# Editing a helical minibinder against a putative integron gene cassette protein

The site on this putative bacterial integron gene cassette protein posed a mixed chemical problem. Aromatic side chains and a proline offered nonpolar surface, but acids, arginines and exposed backbone lay among them. A binder had to cover the greasy parts without stranding polar groups that would otherwise pair with water.

Target sequence: MNLRNGWNIEFQKNIHMYCHRLITTKGDKHYEVPCEDTPAGFVGIWLYGLELDEMTLSDLQAGLVEWAESSGCTYRIYNTRGVYLTNEPHVQADV

Starting binder, 87 residues: NDDFMEDLFEIYYEGLARLIKRLSKVIKRSKKKSDRKEARQLKKQLKVVSKELRKAEKDGDYKRGRKIFEEARRLYRAIKKLLKRVA

This is the structural model for those sequences.
């Protein structure tokens, strides 16, 4: 999928491992981003471990948001352990 | 890496706890006996999986943790079907 900021993001299902991957490319940049459909009801996407400078990280994150929203999924995009961007609503006690 | 696996452990604990809570409501509230029975069986299996997952995390056994994640996902799919049926 080609995103407005020039990133291409393709989902790669990993039938033989525990995680899927998003193959993200823009020009010479190529990153494989872990992706997981979680039982907590969101798609997890993990950017940490990709040794990205701040500008590349922000640019790729914007592409990932567009990808996830166009896919119609609830997401958490993790920049560090326990720190993430999300489109989750505020959780009610009985949800 | 270790940070990724620790995020997954925490996410799965959160997901399993939410599913157990929802199944407990089906057990208390559903008028259909077969749905209550299924909810009790699934809740029992979730508690076993949650305990195994905590042990795998405590032992640092990420290979076993990943296998338990797969079992949790299978249970999650079954629970989603039940919850849609009783909605």
């Amino acid at each position: 999928m080609n995103l407005r900021n020039g990133w291409n993001i393709e989902f790669q299902k990993n039938i033989h491992m525990y995680c899927h991957r998003l193959i993200t490319t823009k020009g010479d940049k190529h990153y494989e981003v872990p992706c997981e459909d979680t039982p907590a009801g969101f798609v997890g996407i993990w950017l940490y471990g990709l040794e990205l400078d701040e500008m590349t990280l922000s640019d790729l994150q914007a592409g990932l948001v567009e990808w996830a929203e166009s896919s119609g999924c609830t997401y958490r995009i993790y920049n560090t352990r326990g720190v993430y961007l999300t489109n989750e609503p505020h959780v009610q006690a009985d949800v | 890496n270790d940070d990724f696996m620790e995020d997954l452990f925490e996410i799965y604990y959160e997901g399993l706890a939410r599913l157990i809570k929802r199944l407990s409501k089906v057990i208390k509230r559903s008028k259909k006996k077969s749905d209550r029975k299924e909810a009790r069986q699934l809740k029992k299996q979730l508690k076993v999986v949650s305990k195994e997952l905590r042990k795998a995390e405590k032992d640092g056994d990420y290979k076993r943790g990943r296998k338990i994640f797969e079992e949790a996902r299978r249970l999650y799919r079954a629970i989603k079907k039940l919850l849609k049926r009783v909605a």

The binder met this surface with helices 1 and 3. All structures and binding effects here came from computation, with nothing measured. Each step applied script-chosen edits to the incumbent, the best design up to that point.

## Step 1: D7N and Y12M

In helix 1, binder D7 hydrogen-bonded to target W46, Y48 and the G82 backbone, and lay against Y78 and R81. Binder Y12 hydrogen-bonded to target E36 and touched P39. For this binder, the pair was predicted to hinder binding severely.

The variant had no reliable docked arrangement and was dropped. Losing a carboxylate near an arginine, or losing the tyrosine hydroxyl, could have been responsible.

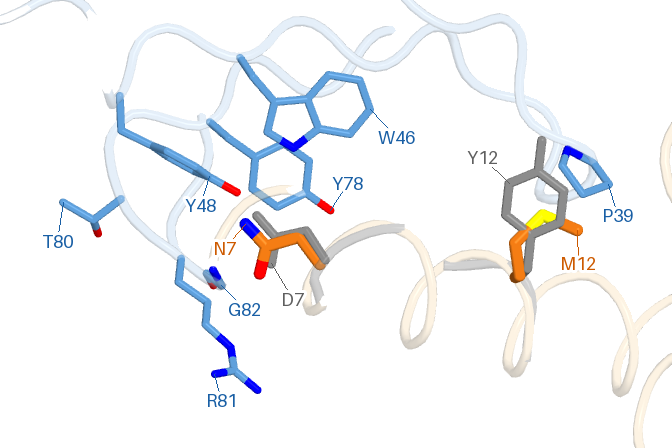
D7N and Y12M laid onto the earlier pose near target P39, W46, Y48 and R81, with old side chains gray, new ones orange and target residues blue. Only one of the repeated predictions is pictured each time, with dashes for its possible hydrogen bonds; the description keeps to bonds found in a majority of the models.

## Step 2: Y76V

Binder Y76, in helix 3, rested on target T38 and P39. Relative to the incumbent, predicted binding persisted essentially unchanged.

Valine still reached P39, and binder E14 picked up target A40, so the ring seemed dispensable here. The incumbent stayed.

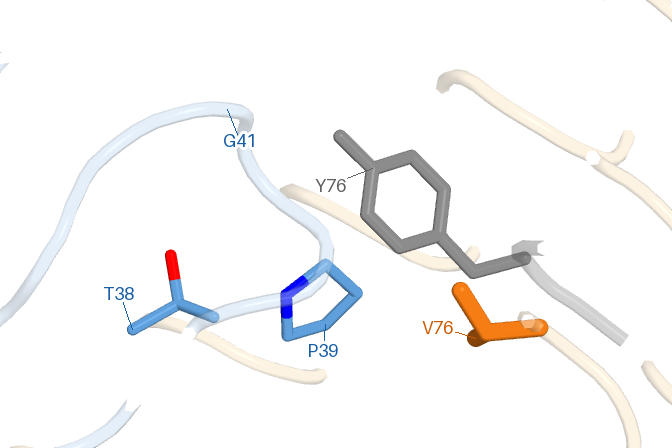
Y76V beside target T38, P39 and G41.

## Step 3: E71K

Binder E71, also in helix 3, had no lasting contact with the target. With lysine introduced, binding was expected to stay about the same.

Lysine found no partner either, which probably explains why reversing the charge mattered little. The edit was not kept.

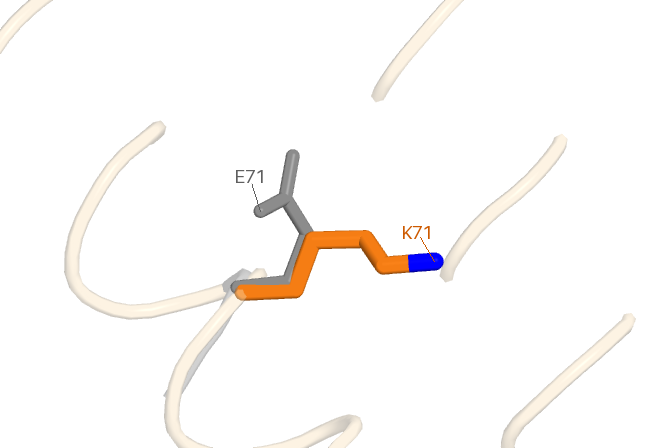
E71K, with no target residue close enough to draw.

## Step 4: E6D and K21Y

In helix 1, binder E6 leaned on target R81, while binder K21 made no consistent contact. Together, the edits greatly hindered predicted binding.

No trustworthy pose emerged, and both were discarded. The old contacts did not explain so large a loss.

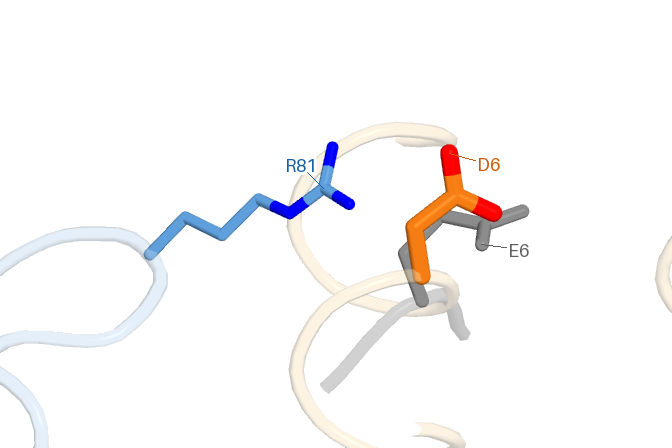
E6D laid onto the earlier pose beside target R81.

## Step 5: I11Y and R66M

Binder I11 sat among target T38, F42, W46 and Y78, and binder R66, in helix 3, touched target Y18. Against the incumbent, computed binding deteriorated sharply.

The complex could not be modelled with confidence, and the pair was dropped. Tyrosine may have overfilled the isoleucine's hydrophobic niche, although R66M could also have contributed.

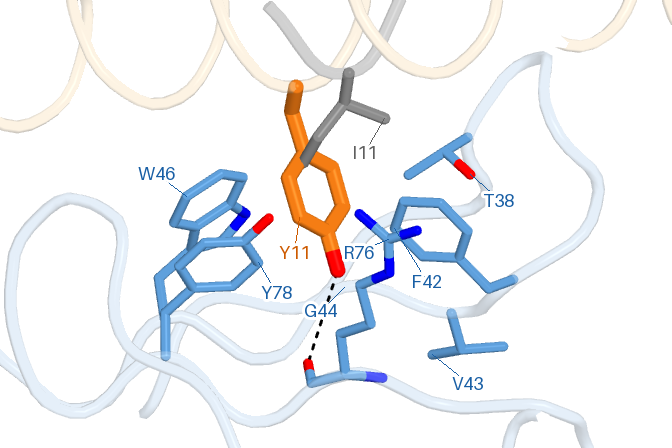
I11Y among target residues including T38, F42, W46 and Y78.

## Step 6: R66K and R73Q

Along helix 3, binder R66 lay on target Y18 and binder R73 formed a salt bridge with target E36. With both edits introduced, binding was predicted to improve.

K66 retained the Y18 contact, while Q73 hydrogen-bonded to E36 and the target's D37 backbone. A compact neutral amide may have fitted this strand better, but neither edit was tested alone. This variant became the incumbent.

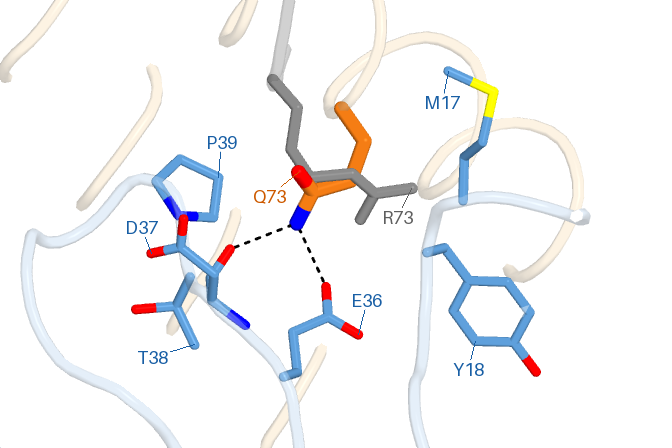
R73Q near target Y18, E36, D37, T38 and P39.

## Step 7: Q73M

Binder Q73 held those hydrogen bonds to target E36 and D37. For this binder, methionine helped predicted binding.

M73 nestled against target Y18, D37, T38 and P39, and binder E70 gained target M17. Several contacts vanished, including binder Y12's bond to E36 and K66's contact with Y18. Covering this patch with a flexible nonpolar chain was apparently worth more than the polar bonds, which had to compete with water. Q73M was carried forward.

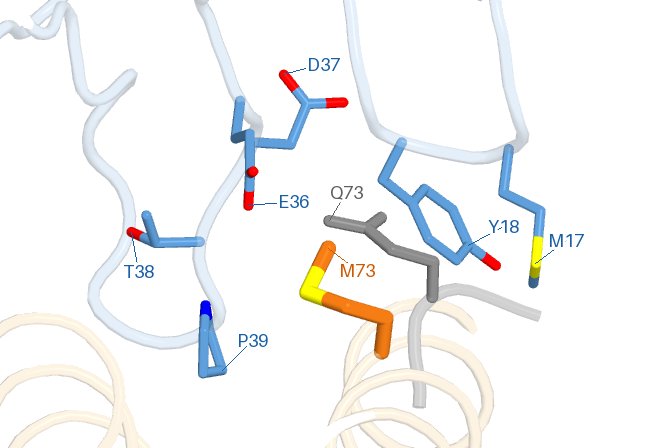
Q73M beside target Y18, D37, T38 and P39.

## Step 8: E14P and Y76Q

Binder E14 formed a salt bridge with target R76 and sat near the like-charged E88. Binder Y76 touched target P39. Relative to the incumbent, predicted binding fell steeply.

No convincing pose remained, and the pair was rejected. Proline was the likelier culprit, since it removes the charge and disrupts a helix's backbone hydrogen bonding, but Y76Q could not be cleared.

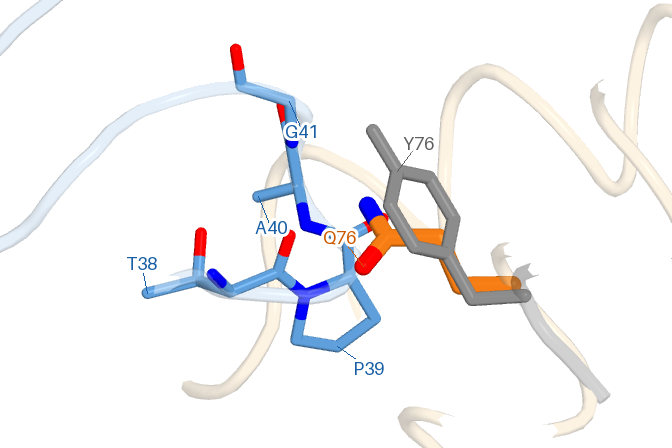
Y76Q laid onto the earlier pose near target T38, P39, A40 and G41.

## Step 9: K21H and E70Q

In this incumbent, binder K21 formed a salt bridge with target D94, and binder E70 touched target M17. With these edits, binding was expected to remain much the same.

H21 lost the bridge and Q70 kept the M17 contact, suggesting that neither charge was essential. The incumbent stayed.

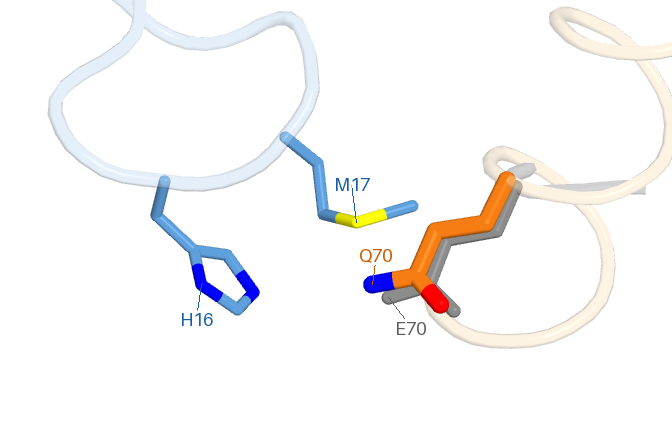
E70Q beside target H16 and M17.

## Step 10: F4M

Binder F4, early in helix 1, lay against target W46 and Y48, with a backbone hydrogen bond to Y48. The edit was predicted to be binding-neutral.

Methionine preserved these contacts and reached target E36, although binder E6 lost its salt bridge to target R81. Nonpolar bulk seemed sufficient without a ring. F4M was not adopted.

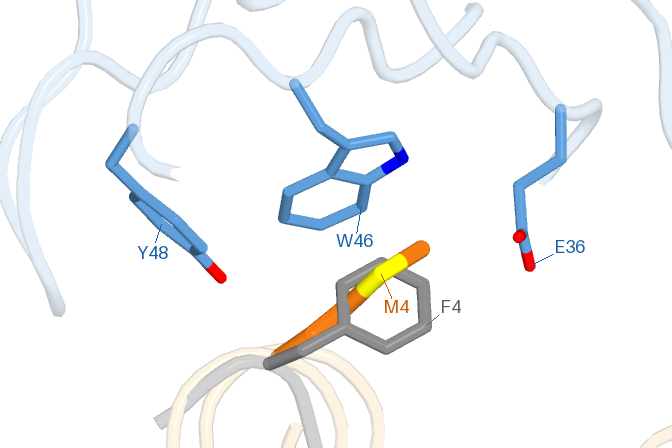
F4M beside target E36, W46 and Y48.

## Step 11: D3F and M73R

Binder D3 touched target R81, and binder M73 covered target Y18, D37, T38 and P39. Compared with the incumbent, modelled binding deteriorated greatly.

F3 spread over target P34, W46, Y48 and G49. R73 restored the E36 salt bridge but gave up T38 and P39. That lost packing, or removing an acid near R81, may have outweighed the new contacts. Both edits were dropped.

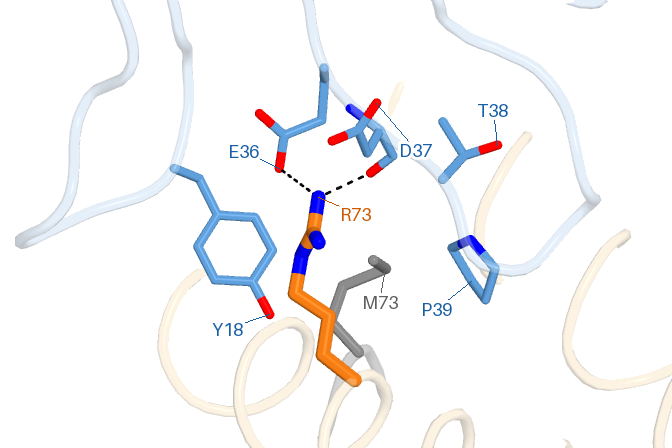
M73R near target Y18, E36, D37, T38 and P39.

## Step 12: G15L

Binder G15, in helix 1, only grazed target P39 and A40. With leucine introduced, binding was predicted to weaken drastically.

L15 contacted P39, but the binder shifted and its R18 lost a hydrogen bond to the target's A40 backbone. Glycine probably let the helix approach this loop closely, whereas leucine wedged them apart. The incumbent stayed.

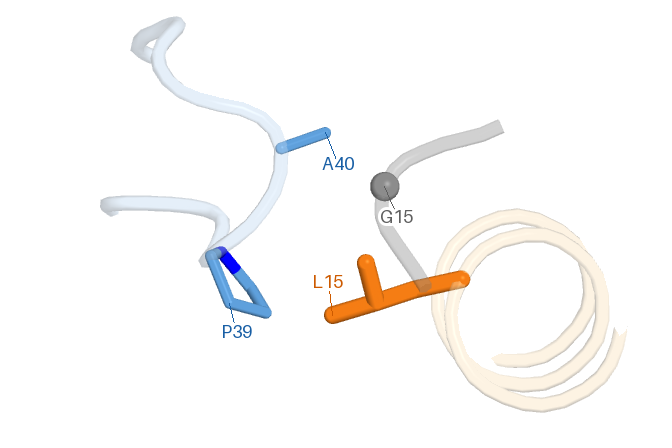
G15L beside target P39 and A40.

## Step 13: G15E and Y76L

Binder G15 skimmed target P39 and A40, and binder Y76 rested on P39. The pair strongly hindered predicted binding.

E15 met P39, L76 lost steady contact, and the pose moved. Binder I11 lost target Y78, and binder E14 lost its bridge to target R76. Crowding at position 15 again seemed likely, though Y76L may have added to it. Neither edit was kept.

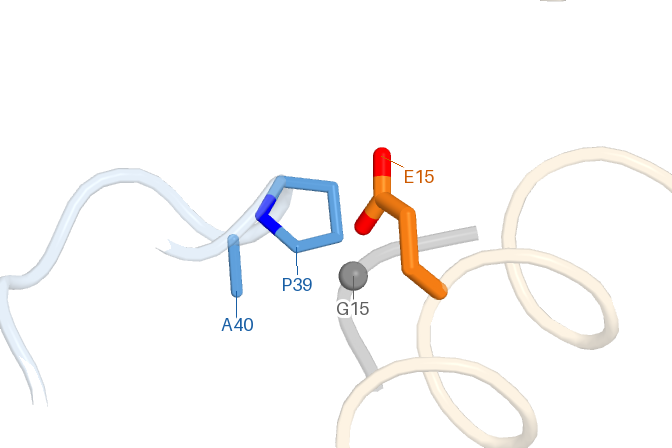
G15E beside target P39 and A40.

## Step 14: F4S and Y76W

Binder F4 lay on target W46 and Y48, and binder Y76 on target P39. Relative to the incumbent, computed binding worsened substantially.

The binder shifted, with S4 making no stable contact and W76 still touching P39. Serine probably left the aromatic patch uncovered, unlike methionine, but tryptophan's bulk could also have interfered. The pair was discarded.

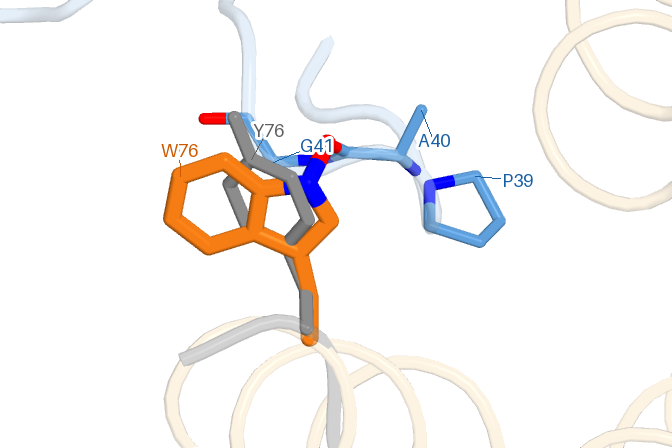
Y76W near target P39, A40 and G41, with the old binder laid onto the new pose.

## Step 15: E6D and L8I

Binder E6 packed against and formed a salt bridge with target R81, while binder L8 touched target W46. With both edits introduced, binding was expected to improve.

D6 and I8 kept those partners. Binder D7 gained packing against target Y48, while binder F4 lost its backbone bond there. A subtly better fit was plausible, but the contacts did not settle the cause or divide the credit. The result also suggested that step 4's loss came from K21Y or the earlier sequence context. Both edits entered the incumbent.

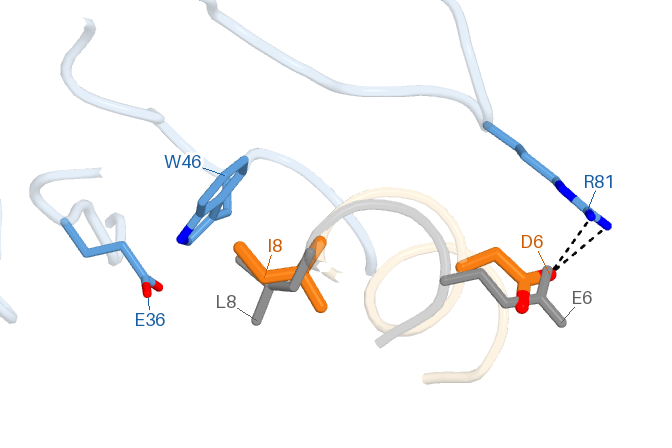
L8I and E6D near target E36, W46 and R81.

## Step 16: D3V and D7W

Binder D3 touched target Y48 and R81. Binder D7 hydrogen-bonded to target Y48 and the G82 backbone, and packed against Y48, Y78 and R81. For this binder, the pair hindered predicted binding.

V3 retained only R81. W7 lay across target Y48, Y78, T80, R81 and G82 without the hydrogen bonds, and binder D6 lost its R81 packing. Added bulk apparently could not compensate for removing two acids near an arginine. The incumbent stayed.

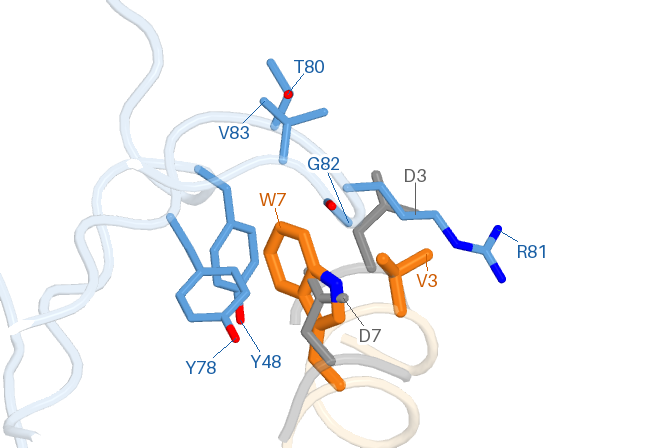
D7W and D3V near target Y48, Y78, T80, R81 and G82.

## The final design

The best design came from step 15 and carried E6D, L8I, R66K and R73M, the last reached through glutamine. It had a confidently modelled interface and was predicted to bind far better than the start.

Final binder: NDDFMDDIFEIYYEGLARLIKRLSKVIKRSKKKSDRKEARQLKKQLKVVSKELRKAEKDGDYKRGKKIFEEAMRLYRAIKKLLKRVA

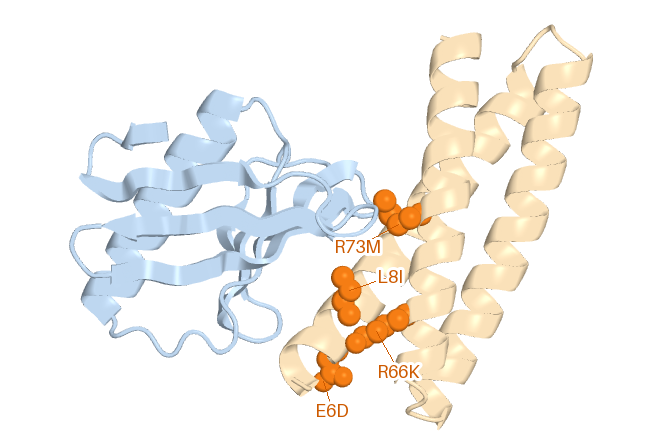
The final complex, with the target pale blue, the binder pale orange and side chains differing from the start as orange spheres.

## What this target wants

The predictions favored a nonpolar face on helix 1. Binder position 4 took phenylalanine or methionine against target W46 and Y48, with isoleucine at 8 on W46 and at 11 among T38, F42, W46 and Y78. On helix 3, methionine at 73 was preferred over the target's Y18 and D37–P39 patch.

Around that core, they favored binder aspartates at 3, 6 and 7 near target R81, with D7 hydrogen-bonding to Y48 and G82. Binder E14 paired with target R76, and binder R18 with target E88 and the A40 backbone. Binder Y12 and Y76 covered target P39, although valine had sufficed at 76 in the starting design.

The clearest predicted liability was bulk in place of binder G15. Evidence from paired edits also argued against replacing D7, or placing serine at 4, tyrosine at 11 or proline at 14.